Mutational series of a nanobody designed against SdhE

A tryptophan on a helix is the most distinctive residue of the site considered here, a patch of leucines, arginines and aspartates on the gammaproteobacterial FAD assembly factor SdhE. All structures and binding outcomes below were predicted by computation, and none was measured.

Target sequence: MMTASDNRRARLLWQCRRGMRELDLMLLAYVDSRYHELDAAGVQRLEQLLEYPDQVLLEVLMGRQPPADPALAELARAIRAAAGSHDG

Starting nanobody: EVQLVESGGGLVQPGRSLTLSCAASGFVFKYRIMGWYRQAPGKQRELVAAILIDAPTYADSVKGRFTISRDNAKNSIYLQMNSLRPEDTALYYCARSPYGFRPDEFPYWGQGTQVTVSS

The two are predicted to dock like this:
């Protein structure tokens, strides 16, 4: 049985697929490993980050264009860190 | 090299069930979108179901009847097909996208397994 939280996670996973290999792998690794650790505000910040256009999101996640919002900047760093450790 | 090997097809009566299997090798399986396409005679190949990690999506024509699943330990995906209809008759292909499906690029896929639903 899928819950509302299961549906929200599934929607986010598909929103993480942008068609750019590096971007997709960073986002998917983060959601797969960390989604269940996020509180409601954390999930909302992730959803906000995914609203960026693909090129902006790539620059943000690569650390070349940090967001002005400190919470989003911290999220971007966490996503990048998760991708590095997951790639092994 | 990427290899996808389908199995499980056959001839069945309407209303019966089949399970298709696809064994994959040559890539990191967990984060790849995997899916099933089918092609009926005289028709274009169409997406039946896809799975991203553990999040499935389905073509409208199969929702509620077909279930895609994934076993990362076996590098395999499955398609459970229930309540089969004659219009489900097709060659079924396992498919992989390196980073997603794109309209102008075909995913990697195998030779297919035939499903025939007939009285």
């Amino acid at each position: 049985m899928m819950t509302a939280s299961d549906n929200r996670r599934a929607r986010l996973l598909w929103q993480c697929r942008r068609g750019m290999r590096e971007l997709d792998l960073m986002l998917l690794a983060y959601v797969d490993s960390r989604y269940h650790e996020l509180d409601a505000a954390g999930v909302q910040r992730l959803e906000q980050l995914l609203e960026y256009p693909d090129q902006v999101l790539l620059e943000v996640l690569m650390g070349r264009q940090p967001p002005a919002d400190p919470a989003l900047a911290e999220l971007a760093r966490a996503i990048r860190a998760a991708a590095g450790s997951h790639d092994g | 090299e990427v290899q996808l090997v389908e199995s499980g097809g056959g001839l069945v009566q309407p209303g019966r069930s089949l399970t298709l299997s696809c064994a994959a090798s040559g890539f990191v399986f967990k984060y790849r979108i995997m899916g099933w396409y089918r092609q009926a005679p005289g028709k274009q190949r169409e997406l039946v179901a896809a799975i991203l990690i553990d999040a499935p999506t389905y073509a409208d024509s199969v929702k509620g009847r077909f279930t895609i699943s994934r076993d990362n330990a076996k590098n395999s995906i499955y398609l459970q097909m229930n309540s089969l209809r004659p219009e489900d008759t097709a060659l079924y292909y396992c498919a992989r996208s390196p980073y997603g499906f794109r309209p102008d690029e075909f995913p990697y896929w195998g030779q297919g397994t035939q499903v025939t639903v007939s009285s």

Residues were numbered sequentially along each chain, not by an antibody scheme. Each design was made from, and compared with, the best design so far, called the reference. The starting nanobody served as the reference until a design outperformed it.

Design 1 changed I to L at position 51 and D to S at position 54, both in CDR2. Binder I51 had only grazed target W14, while binder D54 had formed a salt bridge with target R9. Predicted binding was far weaker, and the complex could not be modelled with confidence. Loss of the charge pair was a plausible cause.

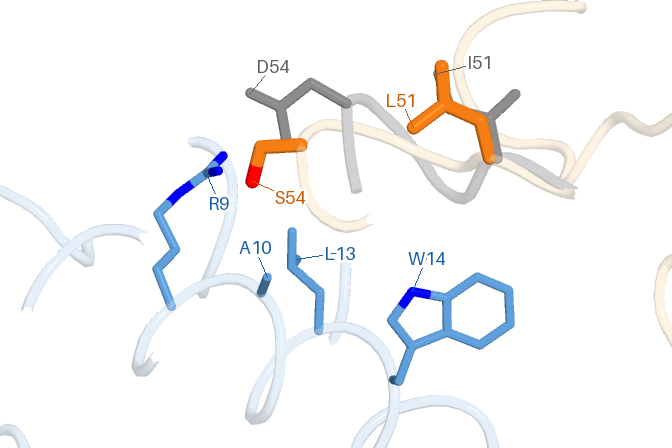
D to S at position 54 and I to L at position 51, overlaid on the reference pose, with old side chains gray, new ones orange and target R9, A10, L13 and W14 blue. Here and below, any dashes link polar atoms that lie close in one sampled model; a bond that most other predictions lack is treated as absent in the text.

Design 2 combined L to F at position 52 in CDR2 with G to Q at position 100 in CDR3. The leucine had nestled among target L13, W14 and L28, and the glycine had brushed target R17. The calculation strongly disfavored the pair and gave no reliable pose. A rigid ring may have fitted that hydrophobic patch poorly.

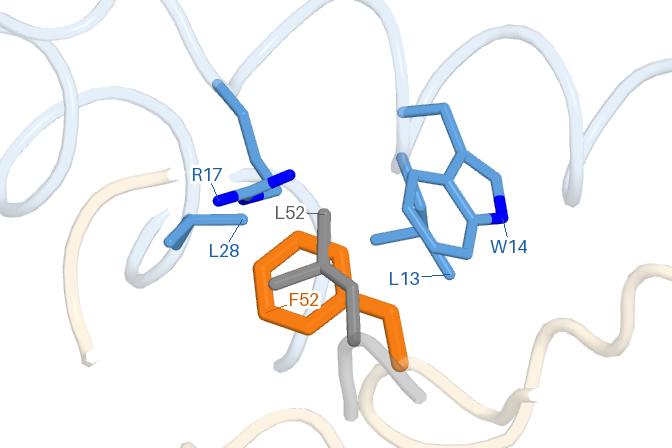
L to F at position 52, with target L13, W14, R17 and L28.

Design 3 carried K to Y at position 30 in CDR1 and I to L at position 53 in CDR2. The lysine had made a salt bridge with target D32, and the isoleucine had rested against target L13, L28 and D32. This design was predicted to bind worse. The tyrosine touched and hydrogen-bonded to target D32 but offered no charge, and the leucine missed target L28. These losses apparently outweighed a new contact between binder Y99 and target L25.

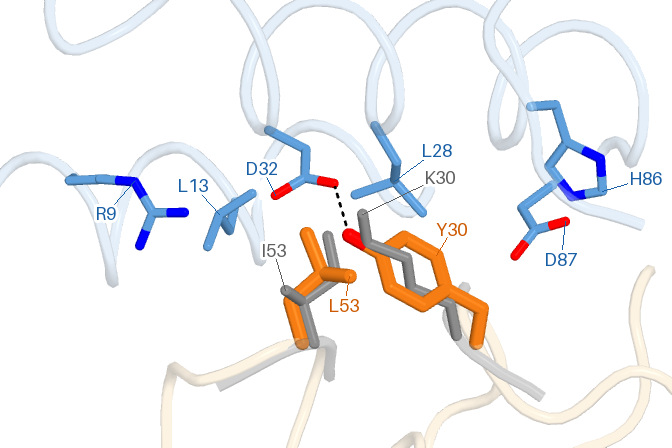
I to L at position 53 and K to Y at position 30, with target L13, L28 and D32.

Design 4 introduced Y to P at position 31 in CDR1 and L to M at position 52. The tyrosine had lain against target L28, A29, D32 and H86, hydrogen-bonding to the latter two, and the leucine had occupied the hydrophobic patch. The pair was predicted to be very harmful. No dependable pose emerged, perhaps because proline removed a broad contact surface and constrained the loop.

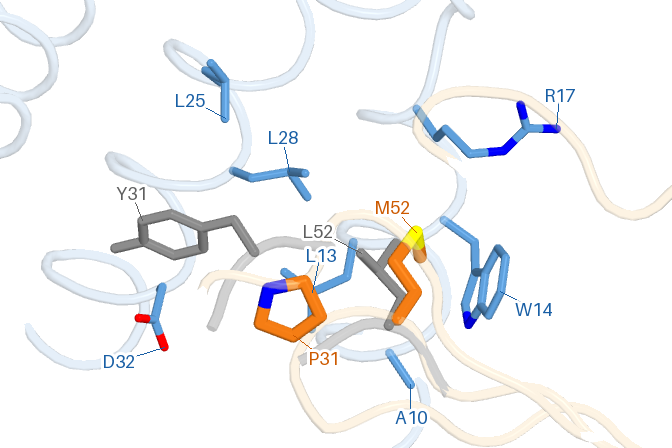
Y to P at position 31 and L to M at position 52, overlaid on the reference pose near target L13, W14, L28 and D32.

Design 5 had I to R at position 33 in CDR1 and Y to H at position 99 in CDR3. The isoleucine had contacted target W14 and R17, and the tyrosine target R21. It badly underperformed in silico, and its placement was uncertain. An arginine beside target R17 could have been repelled.

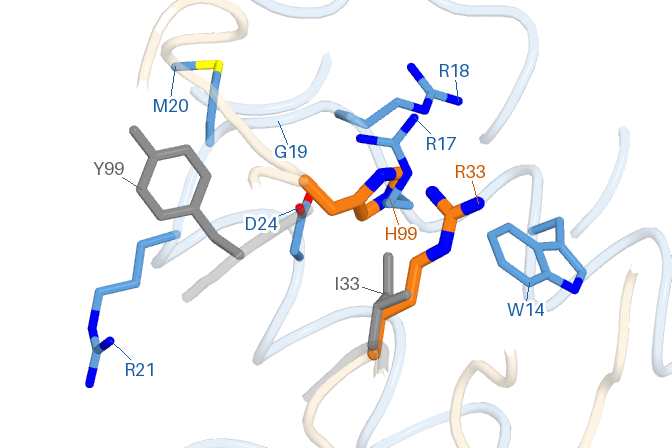
Y to H at position 99 and I to R at position 33, overlaid on the reference pose near target W14, R17 and R21.

Design 6 paired L to F at position 52 with I to Y at position 53, replacing two residues that had shared target L13 and L28. It was predicted to bind far worse and yielded no trustworthy complex. Adjacent aromatic rings may have crowded this surface.

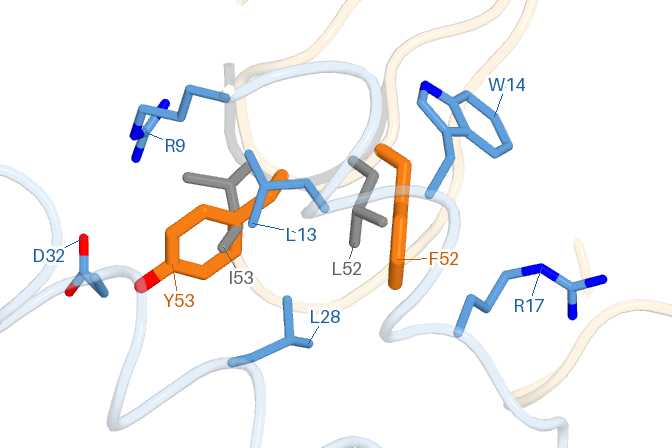
L to F at position 52 and I to Y at position 53, with target L13, W14, L28 and D32.

Design 7 made L to M at position 52, on the hydrophobic patch, and D to E at position 54, opposite target R9. Predicted binding was much weaker, with the pose unresolved. Hydrophobicity and charge were both preserved, which suggested that side-chain shape or length mattered at one or both positions.

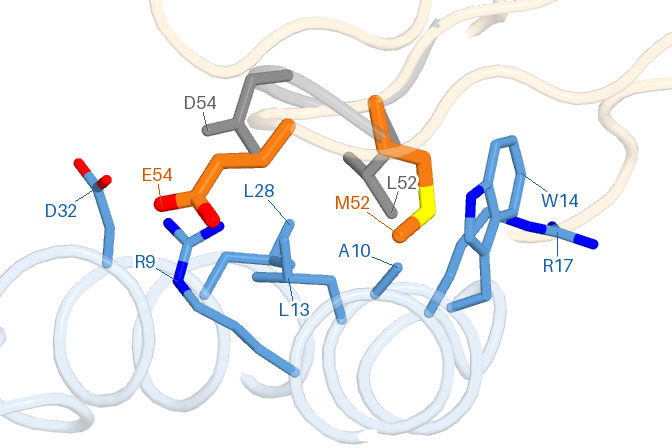
L to M at position 52 and D to E at position 54, overlaid on the reference pose near target R9, L13, W14 and L28.

Design 8 combined K to Y at position 30 with Y to N at position 99, altering the partners of target D32 and R21, respectively. The calculation disfavored it and did not place it reliably. Losing either the lysine's charge or the ring at position 99 could have contributed.

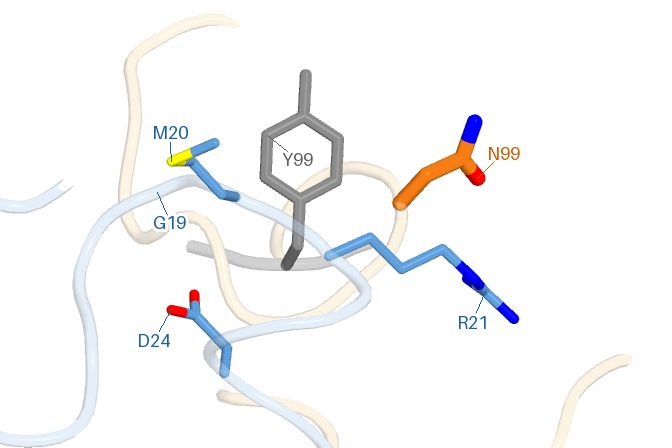
Y to N at position 99, overlaid on the reference pose near target G19, M20, R21 and D24.

Design 9 changed L to Y at position 52, which had faced target L13, W14 and L28, and Y to Q at position 99, which had faced target R21. It was predicted to bind much worse. No firm pose was obtained, but a bulky ring with a hydroxyl would plausibly suit the nonpolar patch poorly.

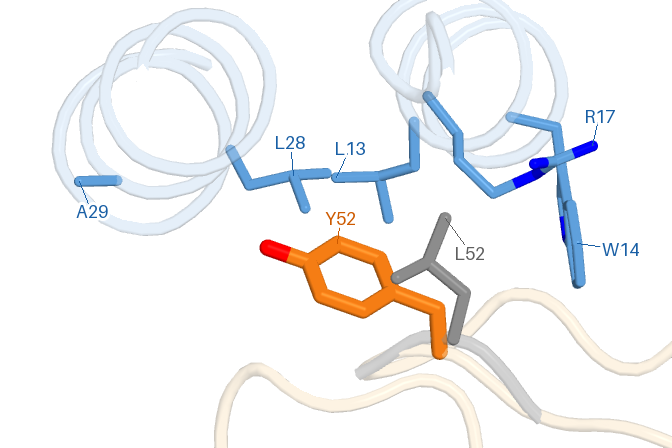
L to Y at position 52, overlaid on the reference pose near target L13, W14 and L28.

Design 10 carried A to S at position 50, a CDR2 residue in slight contact with target W14, and D to N at position 54, the partner of target R9. The calculation strongly disfavored it and left the pose in doubt. Asparagine resembles aspartate without the charge, so the result was consistent with a need for the salt bridge.

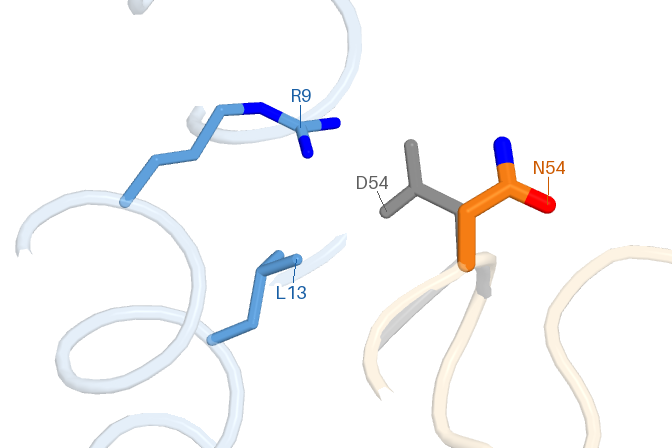
D to N at position 54, overlaid on the reference pose near target R9 and L13.

Design 11 joined R to K at position 32 in CDR1 with D to S at position 54. The arginine had made no consistent target contact, whereas the aspartate had paired with target R9. The design underperformed in silico by a wide margin, without a convincing pose. The serine, shared with design 1, was the likelier cause.

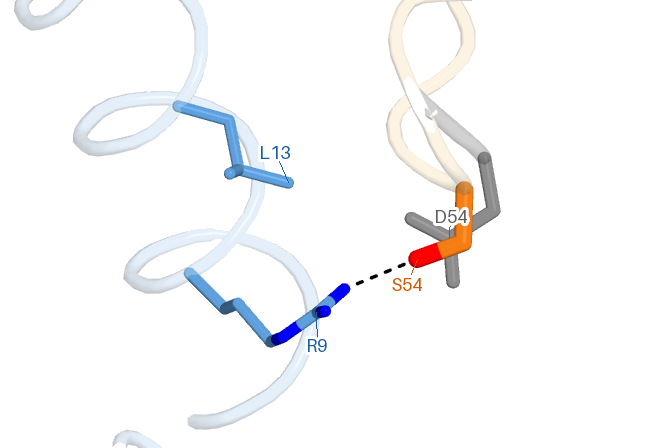
D to S at position 54, with target R9 and L13.

Design 12 tested D to E at position 54, opposite target R9, with P to Y at position 98, a CDR3 residue lacking steady target contact. Predicted binding was weaker and the pose uncertain. Glutamate's extra length may have misplaced the charge.

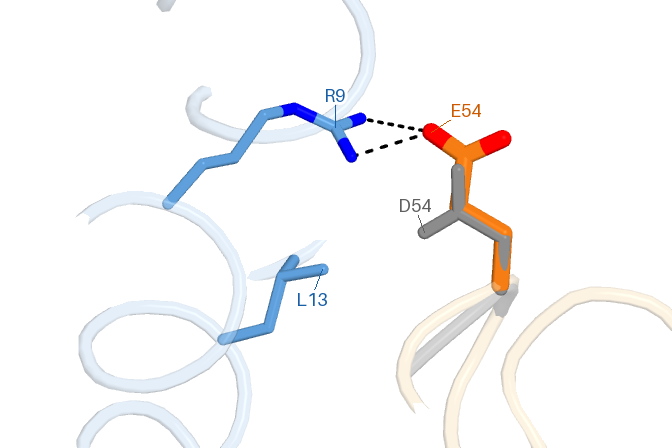
D to E at position 54, with target R9 and L13.

Design 13 introduced I to V at position 33, which had touched target W14 and R17, and Y to W at position 99, which had touched target R21. It was predicted to bind better and became the reference, carrying both mutations forward. The valine kept both contacts, while the tryptophan spread across target G19, M20, R21, D24 and L25 and hydrogen-bonded to that aspartate. Binder P103 also reached target W14. The wider CDR3 footprint probably explained the gain.

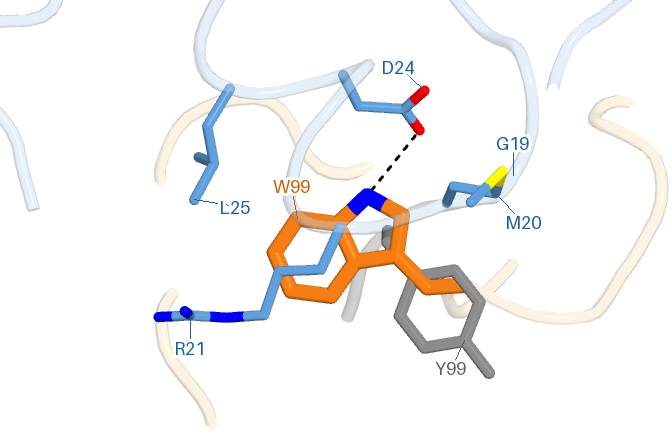
Y to W at position 99, with target G19, M20, R21, D24 and L25.

Design 14 changed R to D at position 32, still without a steady partner, and W to V at position 99, replacing the ring that had spanned target G19 to R21, D24 and L25. Predicted binding was far stronger, and this design became the reference. Binder D32 only skimmed target R17, and binder V99 lay against target R21 and L25. Binder F29 now met target L25, while binder Y31 gained a backbone hydrogen bond to target R17 and a hydrogen bond to target D32. Binder V33 lost target R17, binder I53 lost target L28, and the backbone bond between binder G100 and target G19 disappeared. The charge reversal may have suited the arginine-rich site, and the smaller valine may have let CDR1 settle closer, but the two effects were not separated.

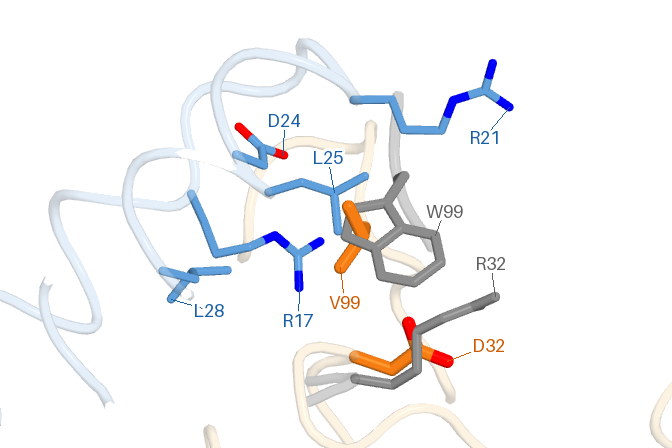
W to V at position 99 and R to D at position 32, with the earlier binder overlaid on the new pose near target R17, R21, D24 and L25.

Design 15 had V to I at position 33, against target W14, and F to Y at position 101, a CDR3 residue whose backbone had hydrogen-bonded to target R17. The pair was predicted to be harmless but offered no gain, so the reference stayed. The isoleucine added contact with target R17, the tyrosine kept the backbone bond, and binder R102 lost its hydrogen bond to the backbone of target R18. These small changes may have cancelled.

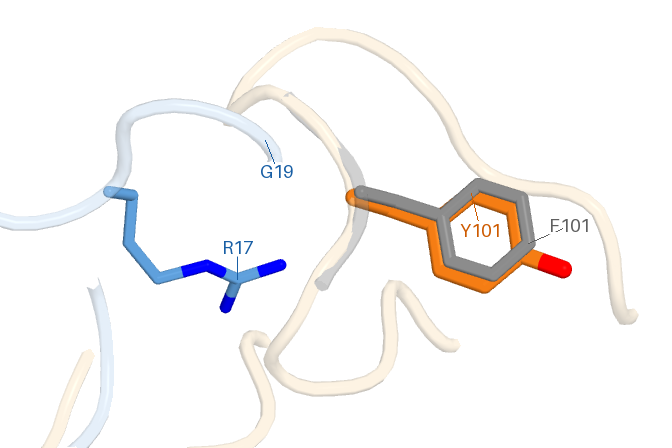
F to Y at position 101, with target R17 and G19.

Design 16 made G to K at position 100 and P to D at position 103, both in CDR3. The glycine backbone had hydrogen-bonded to target D24, and the proline had leaned on target W14 and R17. The design underperformed in silico. The lysine lay against target R21 without the backbone bond, and the aspartate kept only target W14, although binder V33 regained target R17. The lost bond and the meeting of like charges were possible causes.

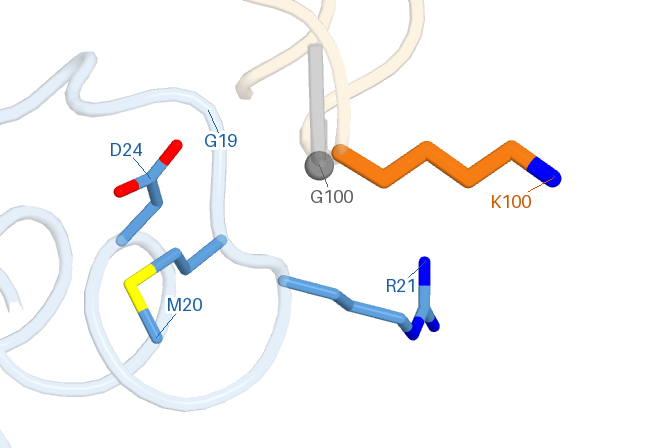
G to K at position 100, with target G19, M20, R21 and D24.

Design 17 combined Y to I at position 31 with R to W at position 102 in CDR3. The tyrosine had covered target L28, A29 and D32 and hydrogen-bonded to target R17 and D32. The arginine had bonded to the backbone of target R18 and formed a salt bridge with target D54. The mutations were predicted to be harmful together. The isoleucine kept the backbone bond to target R17 and touched target L25 and L28, while the tryptophan merely rested on target R18. Binder L52 gained target R17, and binder F29 lost target L25. Nonpolar contact apparently did not make up for the lost polar interactions.

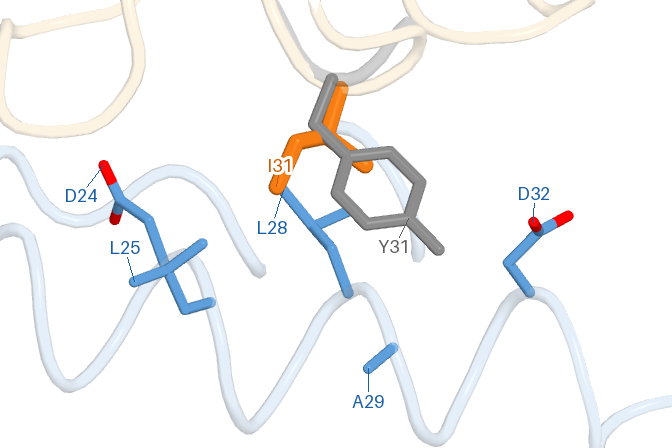
Y to I at position 31, with target L25, L28, A29 and D32.

Design 18 carried S to D at position 97 and V to N at position 99, both in CDR3. The serine had hydrogen-bonded to target R17 through both backbone and side chain, and the valine had contacted target R21 and L25. It was predicted to bind far worse. Both new residues made only glancing contacts, and binder G100, F101 and R102 lost their hydrogen bonds to target D24, R17 and R18, respectively. Although binder V33 and L52 gained contact with target R17, CDR3 seemed to have loosened as a whole.

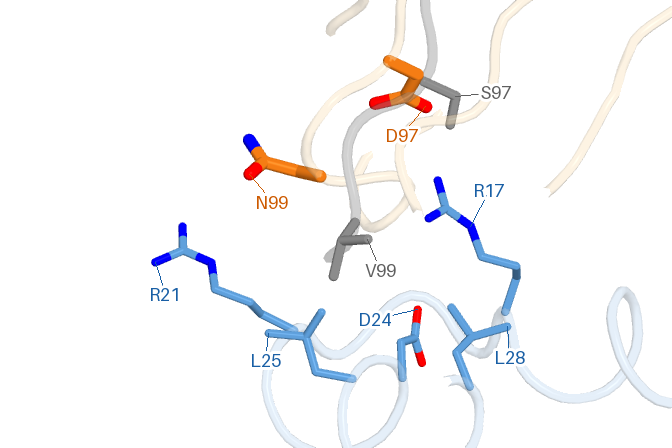
V to N at position 99 and S to D at position 97, with target R17, R21, D24 and L25.

Design 19 paired V to P at position 99, against target R21 and L25, with F to Y at position 101, backbone-bonded to target R17. Predicted binding was essentially unchanged, and the reference was retained. The proline kept only target L25, and the tyrosine preserved the backbone bond. A compact nonpolar residue therefore appeared sufficient at position 99.

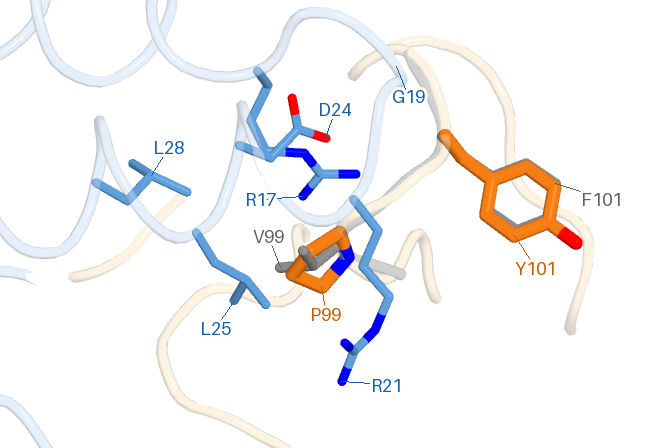
V to P at position 99 and F to Y at position 101, with target R17, R21 and L25.

The best design overall was design 14, which had a confidently modelled interface and was predicted to bind far better than the starting nanobody. It differed from the start by R to D at position 32, I to V at position 33 and Y to V at position 99.

Final nanobody: EVQLVESGGGLVQPGRSLTLSCAASGFVFKYDVMGWYRQAPGKQRELVAAILIDAPTYADSVKGRFTISRDNAKNSIYLQMNSLRPEDTALYYCARSPVGFRPDEFPYWGQGTQVTVSS

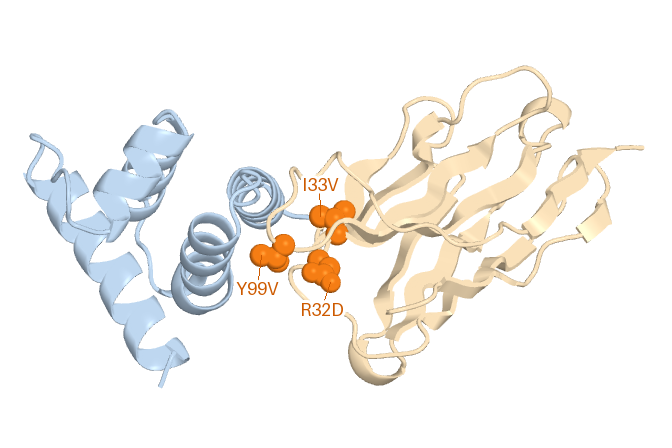
The whole final complex, with the target pale blue, the binder pale orange and the side chains that differ from the start as orange spheres.

Because mutations always came in pairs, preferences at single positions remained inferences. In CDR2, the predictions favored branched aliphatic side chains, with binder L52 on target L13, W14 and L28 and binder I53 beside it, and an aspartate at position 54 facing target R9. In CDR1, they favored lysine at position 30 and tyrosine at position 31 for target D32, valine or isoleucine at position 33 against target W14, and possibly an acidic residue at position 32. In CDR3, they favored valine or proline at position 99 over target L25, proline at position 103 against target W14 and R17, and arginine at position 102 for target R18 and D54. Binder S97, P98, G100 and F101 supplied hydrogen bonds to target R17 and D24, mostly through the backbone, which may explain why position 101 tolerated tyrosine.

The calculation disfavored designs with an aromatic residue or methionine at binder position 52, any tested replacement at position 54, or histidine, asparagine or glutamine at position 99. It also disfavored those that put positive charge at positions 33 or 100, near the target's arginines. Negative charge was no general remedy for this basic surface, since designs with aspartate at positions 97 or 103 were also predicted to bind worse.